The target, annotated as angiotensin-converting enzyme 2 from Epidendroideae and possibly a single domain: MSESPASYIRMVQHLIEKCLLHRMNKEECIDALNKHANIKPVITSTVWGELEKENGEFFEAYERERQNQTTEAKAAEKVIEEPARNED

The starting binder, an antibody Fv: VH: QVQLVQSGAEVKKPGASVKVSCKASGYTFTDYDLHWVRQAPGQGLEWMGYIDPLNGDTKYAQNFQDRVTMTRDTSISTAYMELSRLRSDDTAVYYCARQPPFRFIYNFDYWGQGTTVTVSS VL: DIVMSQSPSSLSASVGDRVTITCKSSQSILYEPLGKNRLAWYQQKPGKSPKLLIYWANLLRSGVPDRFSGSGSGTDFTLTISSLQPEDFATYYCQQGYSPITFGQGTKLEIK

The site is mostly helical. Target L20, L21, L51, F58 and F59 form a hydrophobic patch, met by the third VH loop and the first two VL loops. Around it lie the target's acidic E17, E54, E57 and E65 and its basic R10. Binder residues are marked VH or VL, and numbering is sequential along each chain.

All structures and binding outcomes here are computer predictions, not measurements. Each variant is compared with its parent, the best design so far.

What happens with L34Q, in the first VL loop?

Predicted affinity falls sharply. The parent's leucine rests against target L21 and F58, while its backbone hydrogen-bonds to target R23. The variant has no reliable pose, but a polar amide probably suits this greasy surface poorly.

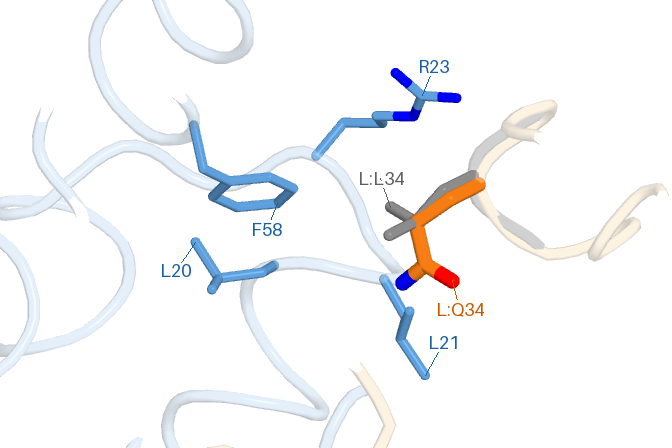
VL L34Q is laid onto the parent's pose near target L21, R23 and F58, with the old side chain gray, the new one orange and target residues blue. The close-ups each come from a single predicted structure, whose polar contacts are dashed; the description keeps to bonds found in a majority of the models.

How does L59F, in the second VL loop, fare?

Predicted binding is much weaker. The leucine lies against target F58, and the variant cannot be placed with confidence. Both side chains are hydrophobic, so the ring's size or shape is the likelier problem.

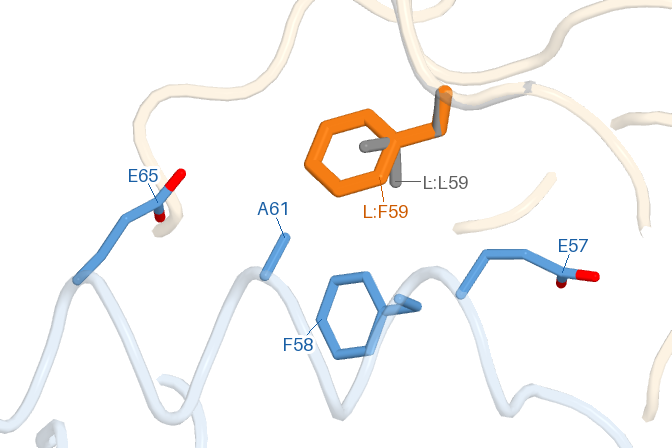
VL L59F is overlaid on the parent's pose beside target E57, F58, A61 and E65.

What about P33W, in the first VL loop?

This substitution is predicted to be very harmful. The proline only grazes target L21 and R23, so its contacts explain little, and the variant's pose is uncertain. Proline may shape the loop that presents VL Y31 and L34, or tryptophan may be too bulky.

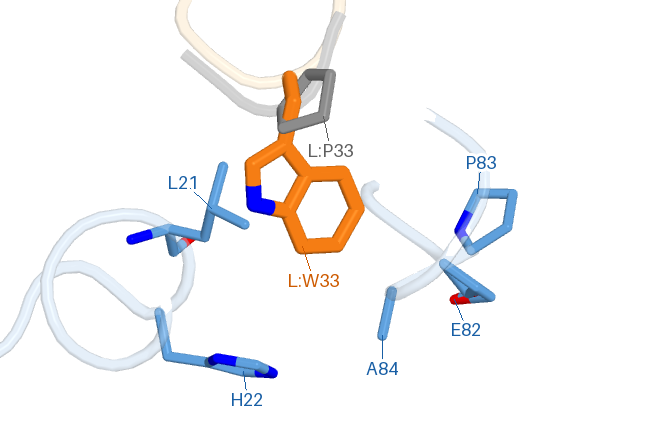
VL P33W appears with target L21, H22, E82, P83 and A84.

What does VL R38Y do, further along that loop?

Predicted affinity falls steeply, and no dependable pose emerges. The arginine has no stable contact with the target, so direct contacts do not explain the loss.

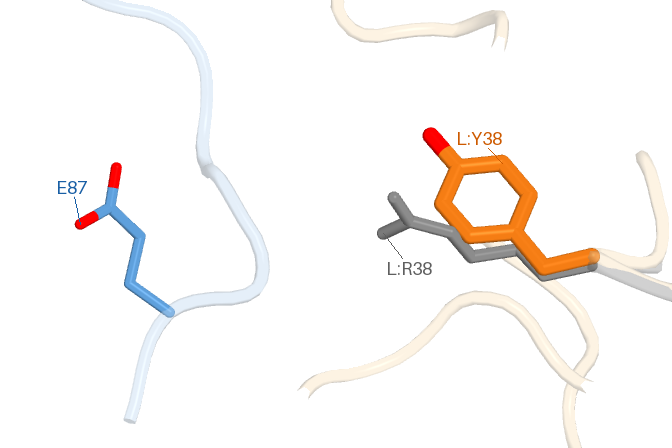
VL R38Y is shown near target E87.

What follows from F104T, in the third VH loop?

Predicted binding is far weaker. The phenylalanine sits against target E17, L21 and F58, and its backbone hydrogen-bonds to that glutamate. The variant's placement is unreliable, but threonine is plausibly too small and polar for this spot.

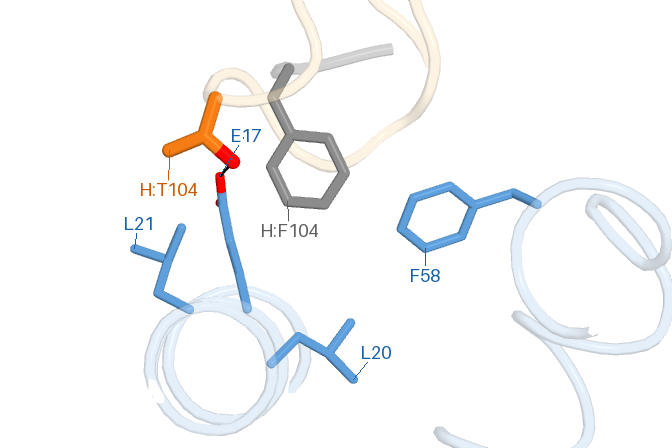
VH F104T is shown with target E17, L20, L21 and F58.

How do VH R103G and F104I behave together?

The pair is predicted to be very harmful. In the parent, VH R103 lies near the like charge of target R10, and VH F104 covers part of the hydrophobic patch. No convincing pose remains. Glycine may loosen the loop, though this variant cannot separate the two substitutions.

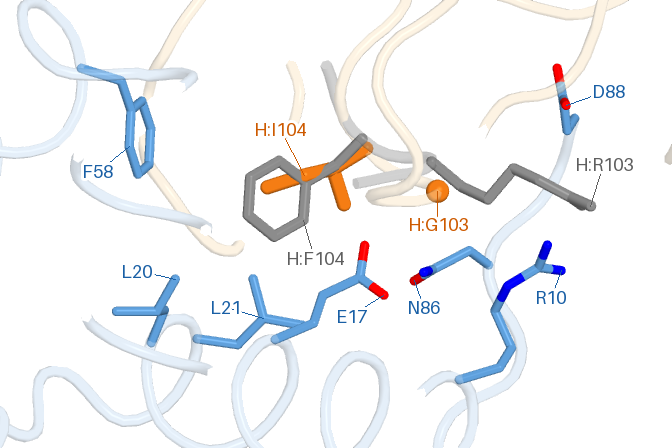
VH R103G and F104I are laid onto the parent's pose near target R10, E17, L21 and F58.

What about Y106R, also in the third VH loop?

Predicted affinity rises, and this variant replaces the starting design as the parent. Neither tyrosine nor arginine touches the target consistently, so contacts leave the gain unexplained. Longer-range attraction to an acidic target is one possibility.

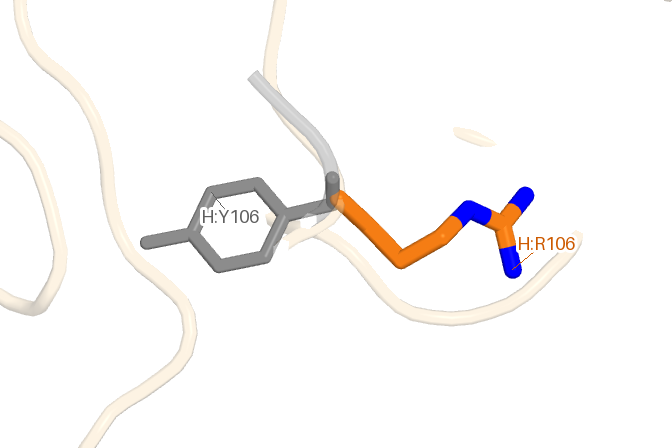
VH Y106R is shown with no target residue close enough to draw.

How does the VL framework substitution Y55K fare?

Predicted binding is weaker. The tyrosine leans on target E57 and hydrogen-bonds both to it and to the backbone of target F58. Lysine forms a salt bridge with target E57 but gives up those hydrogen bonds.

Elsewhere, VH P101 loses a backbone hydrogen bond to target R10, and VH F102 loses contact with target F58. New links from VH Y32 to target E54 and from VL R38 to target E87 apparently do not compensate.

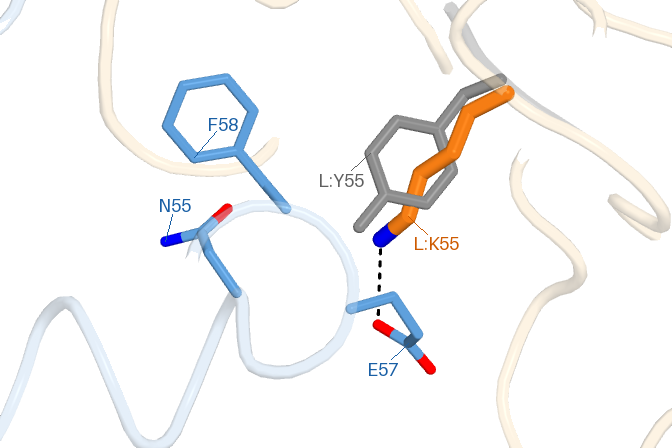
VL Y55K appears beside target N55, E57 and F58.

What happens when VH R103P is paired with F104L?

Predicted affinity falls a long way. Both parent residues hydrogen-bond through their backbones to target E17, and the ring also meets target L20, L21 and F58. Proline lacks a backbone NH and could disrupt this arrangement, but the pose is uncertain and neither substitution is isolated.

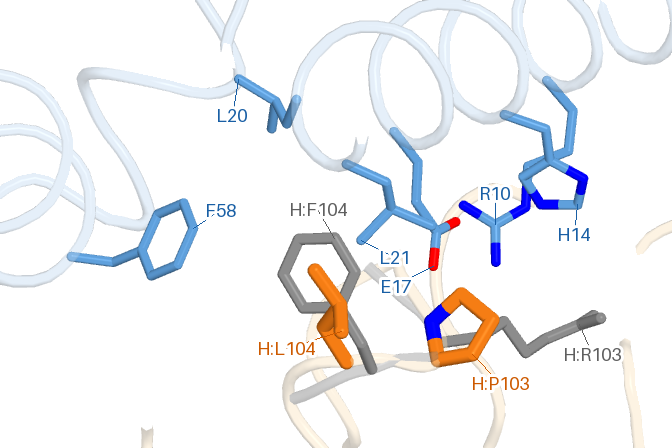
VH R103P and F104L are overlaid on the parent's pose near target R10, E17, L21 and F58.

What does VL L34D do?

It is predicted to be very harmful. The leucine's contacts with target L21 and F58 give way to an unreliable pose. Burying a charge there is probably costly, and both this result and VL L34Q suggest a need for a nonpolar side chain.

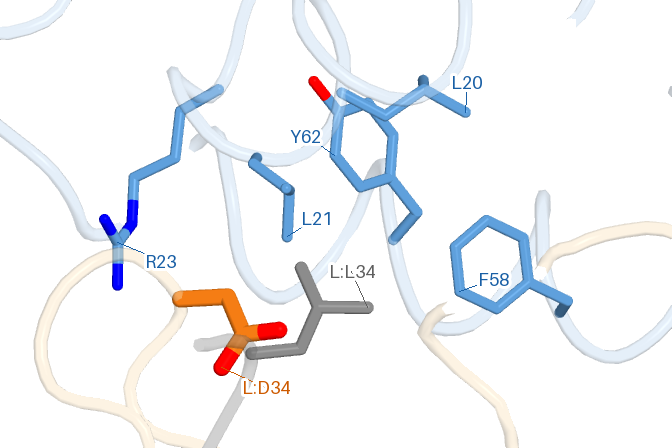
VL L34D is shown among target L20, L21, R23, F58 and Y62.

What comes of combining L54T in the second VH loop with I105W in the third?

Predicted binding is about the same, and the parent stays. The leucine lies against target A6, S7 and R10, whereas threonine only brushes the latter two. Tryptophan keeps isoleucine's contact with target F58 and also reaches target N55.

The first VH loop gains contacts, while VH F102 loses target F58 and VL L59 loses target A61. Gains and losses may cancel.

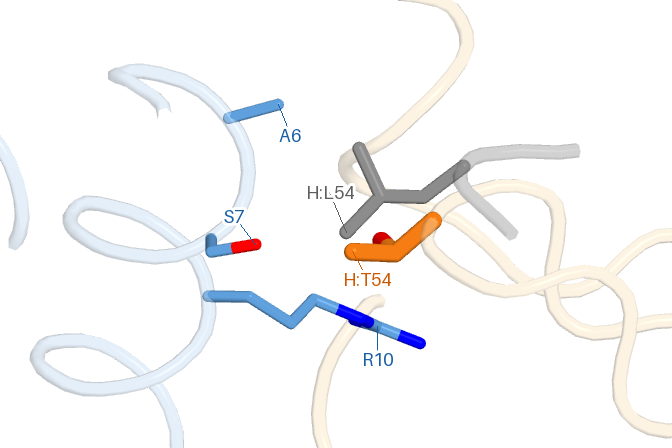
VH L54T appears with target A6, S7 and R10.

How does VH R103N fare by itself?

Predicted affinity falls sharply. Removing a positive charge near target R10 might seem useful, yet the variant has no trustworthy pose. The parent's hydrogen bond to target E17 uses the backbone, so it does not readily explain the loss either. Arginine may support the loop's shape or complement the target's overall acidity.

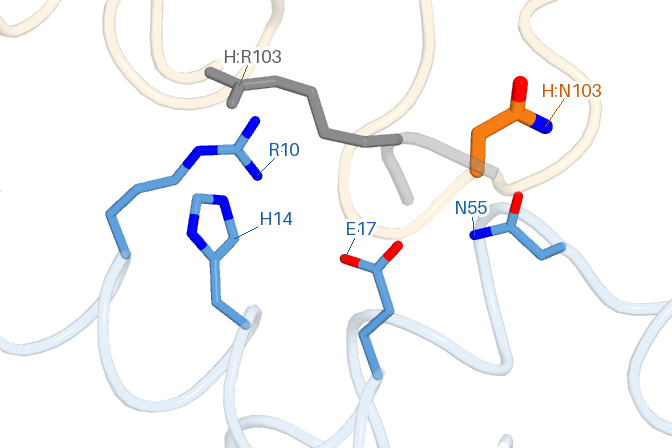
VH R103N is laid onto the parent's pose near target R10, H14, E17 and N55.

What about D31L, in the first VH loop?

This substitution is predicted to be helpful and is carried forward. Leucine trades aspartate's hydrogen bond to target Q13 for packing against target A6, I9 and R10, while keeping the backbone bond to that arginine. Covering this nonpolar stretch of helix probably repays the trade. VH D33 also gains a salt bridge to target R10, although VL L59 loses contact with target A61.

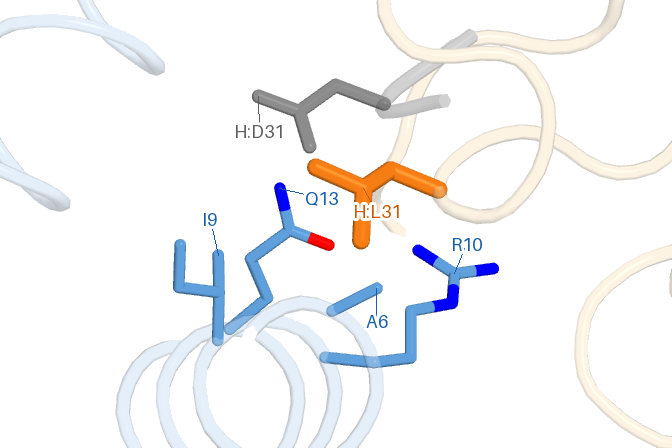
VH D31L is shown with target A6, I9, R10 and Q13.

And VH L31M, at the same position?

Predicted binding is weaker, so leucine stays. Methionine meets the same target A6, I9 and R10 and retains the backbone bond. VH L54 loses target S7, while VL L34 and L59 gain contacts with target R23 and A61, respectively. These shifts give no clear explanation, though the more flexible methionine may cost more to hold in place.

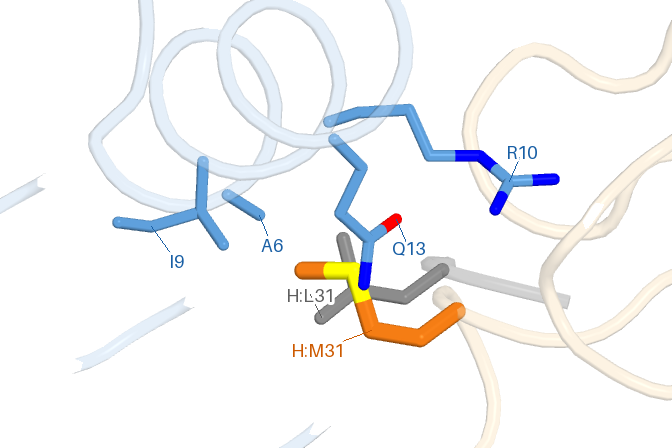
VH L31M is shown with target A6, I9, R10 and Q13.

What does L60I do in the second VL loop?

It is predicted to be harmless, but offers no clear gain and is not kept. Either side chain only skims target E57, which probably leaves little to change.

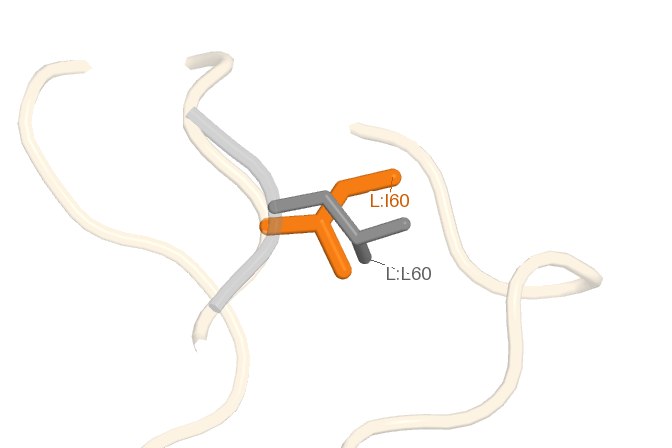
VL L60I appears with no target residue near enough to draw.

How do F102L and D109N fare together in the third VH loop?

Predicted binding is stronger, and both are carried forward. Leucine keeps phenylalanine's contacts with target E17, L20, L51, F58 and F59. Asparagine replaces a negative charge near target E54 with a hydrogen bond to it.

VH P101 now also meets target E54, while VH I105 and VL Y55 reach target N55. Relief of repulsion is a plausible cause, but neither substitution can take the credit alone.

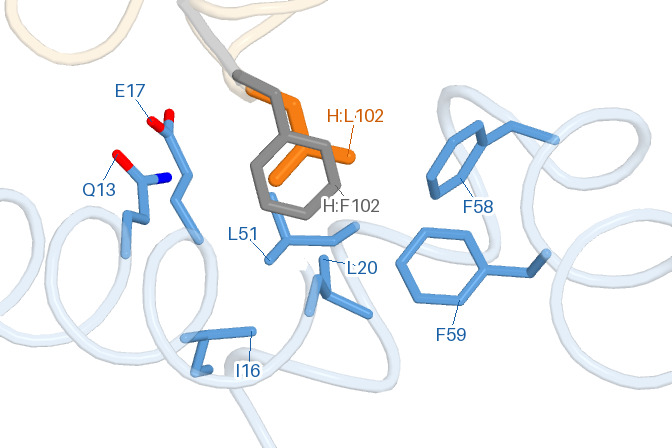
VH F102L sits among target E17, L20, L51, F58 and F59.

What does VH F104I do by itself?

Predicted affinity holds about level, and the parent stays. Isoleucine gives up the ring's contacts with target L20, L21 and F58, but remains against target E17 and adds a backbone hydrogen bond to it. A ring therefore seems dispensable here. This casts suspicion on VH R103G in the earlier pair, although the parent has since changed.

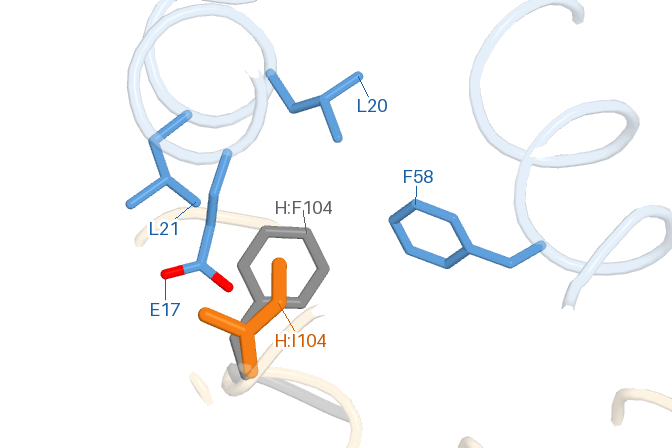
VH F104I is shown with target E17, L20, L21 and F58.

The best design of the series carries VH D31L, F102L, Y106R and D109N, and its predicted binding is far stronger than the starting design's: VH: QVQLVQSGAEVKKPGASVKVSCKASGYTFTLYDLHWVRQAPGQGLEWMGYIDPLNGDTKYAQNFQDRVTMTRDTSISTAYMELSRLRSDDTAVYYCARQPPLRFIRNFNYWGQGTTVTVSS VL: DIVMSQSPSSLSASVGDRVTITCKSSQSILYEPLGKNRLAWYQQKPGKSPKLLIYWANLLRSGVPDRFSGSGSGTDFTLTISSLQPEDFATYYCQQGYSPITFGQGTKLEIK

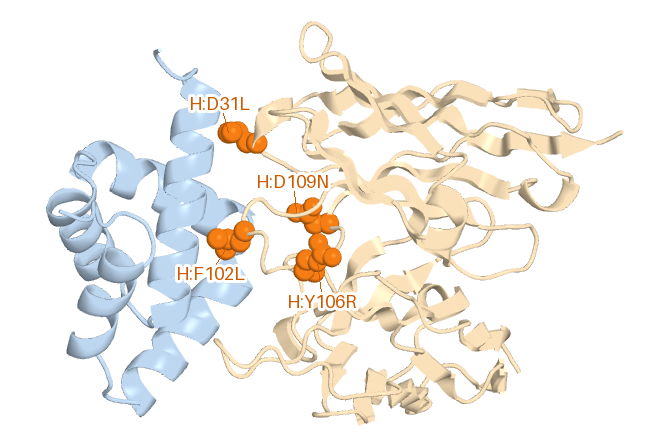
The whole complex shows the target in pale blue, the binder in pale orange and the side chains that differ from the start as orange spheres.

The predictions favor hydrophobic cover for the patch around target L21 and F58, supplied by VH L102, F104 and I105 and by VL Y31, L34, W56 and L59. VH 104 accepts phenylalanine or isoleucine. Against target A6, I9 and R10, leucine is preferred to aspartate or methionine at VH 31.

At the acidic rim, the favored design offers positive or hydrogen-bonding partners: VH Y32, R98 and N109 for target E54, VL Y55 for target E57, VL K36 for target E65, and the third VH loop's backbone for target E17. The predictions also favor arginine at VH 103, VH 106 and VL 38, and proline at VL 33, for reasons the contacts do not settle. They argue against polar side chains at VL 34, threonine at VH 104, phenylalanine at VL 59 and lysine at VL 55.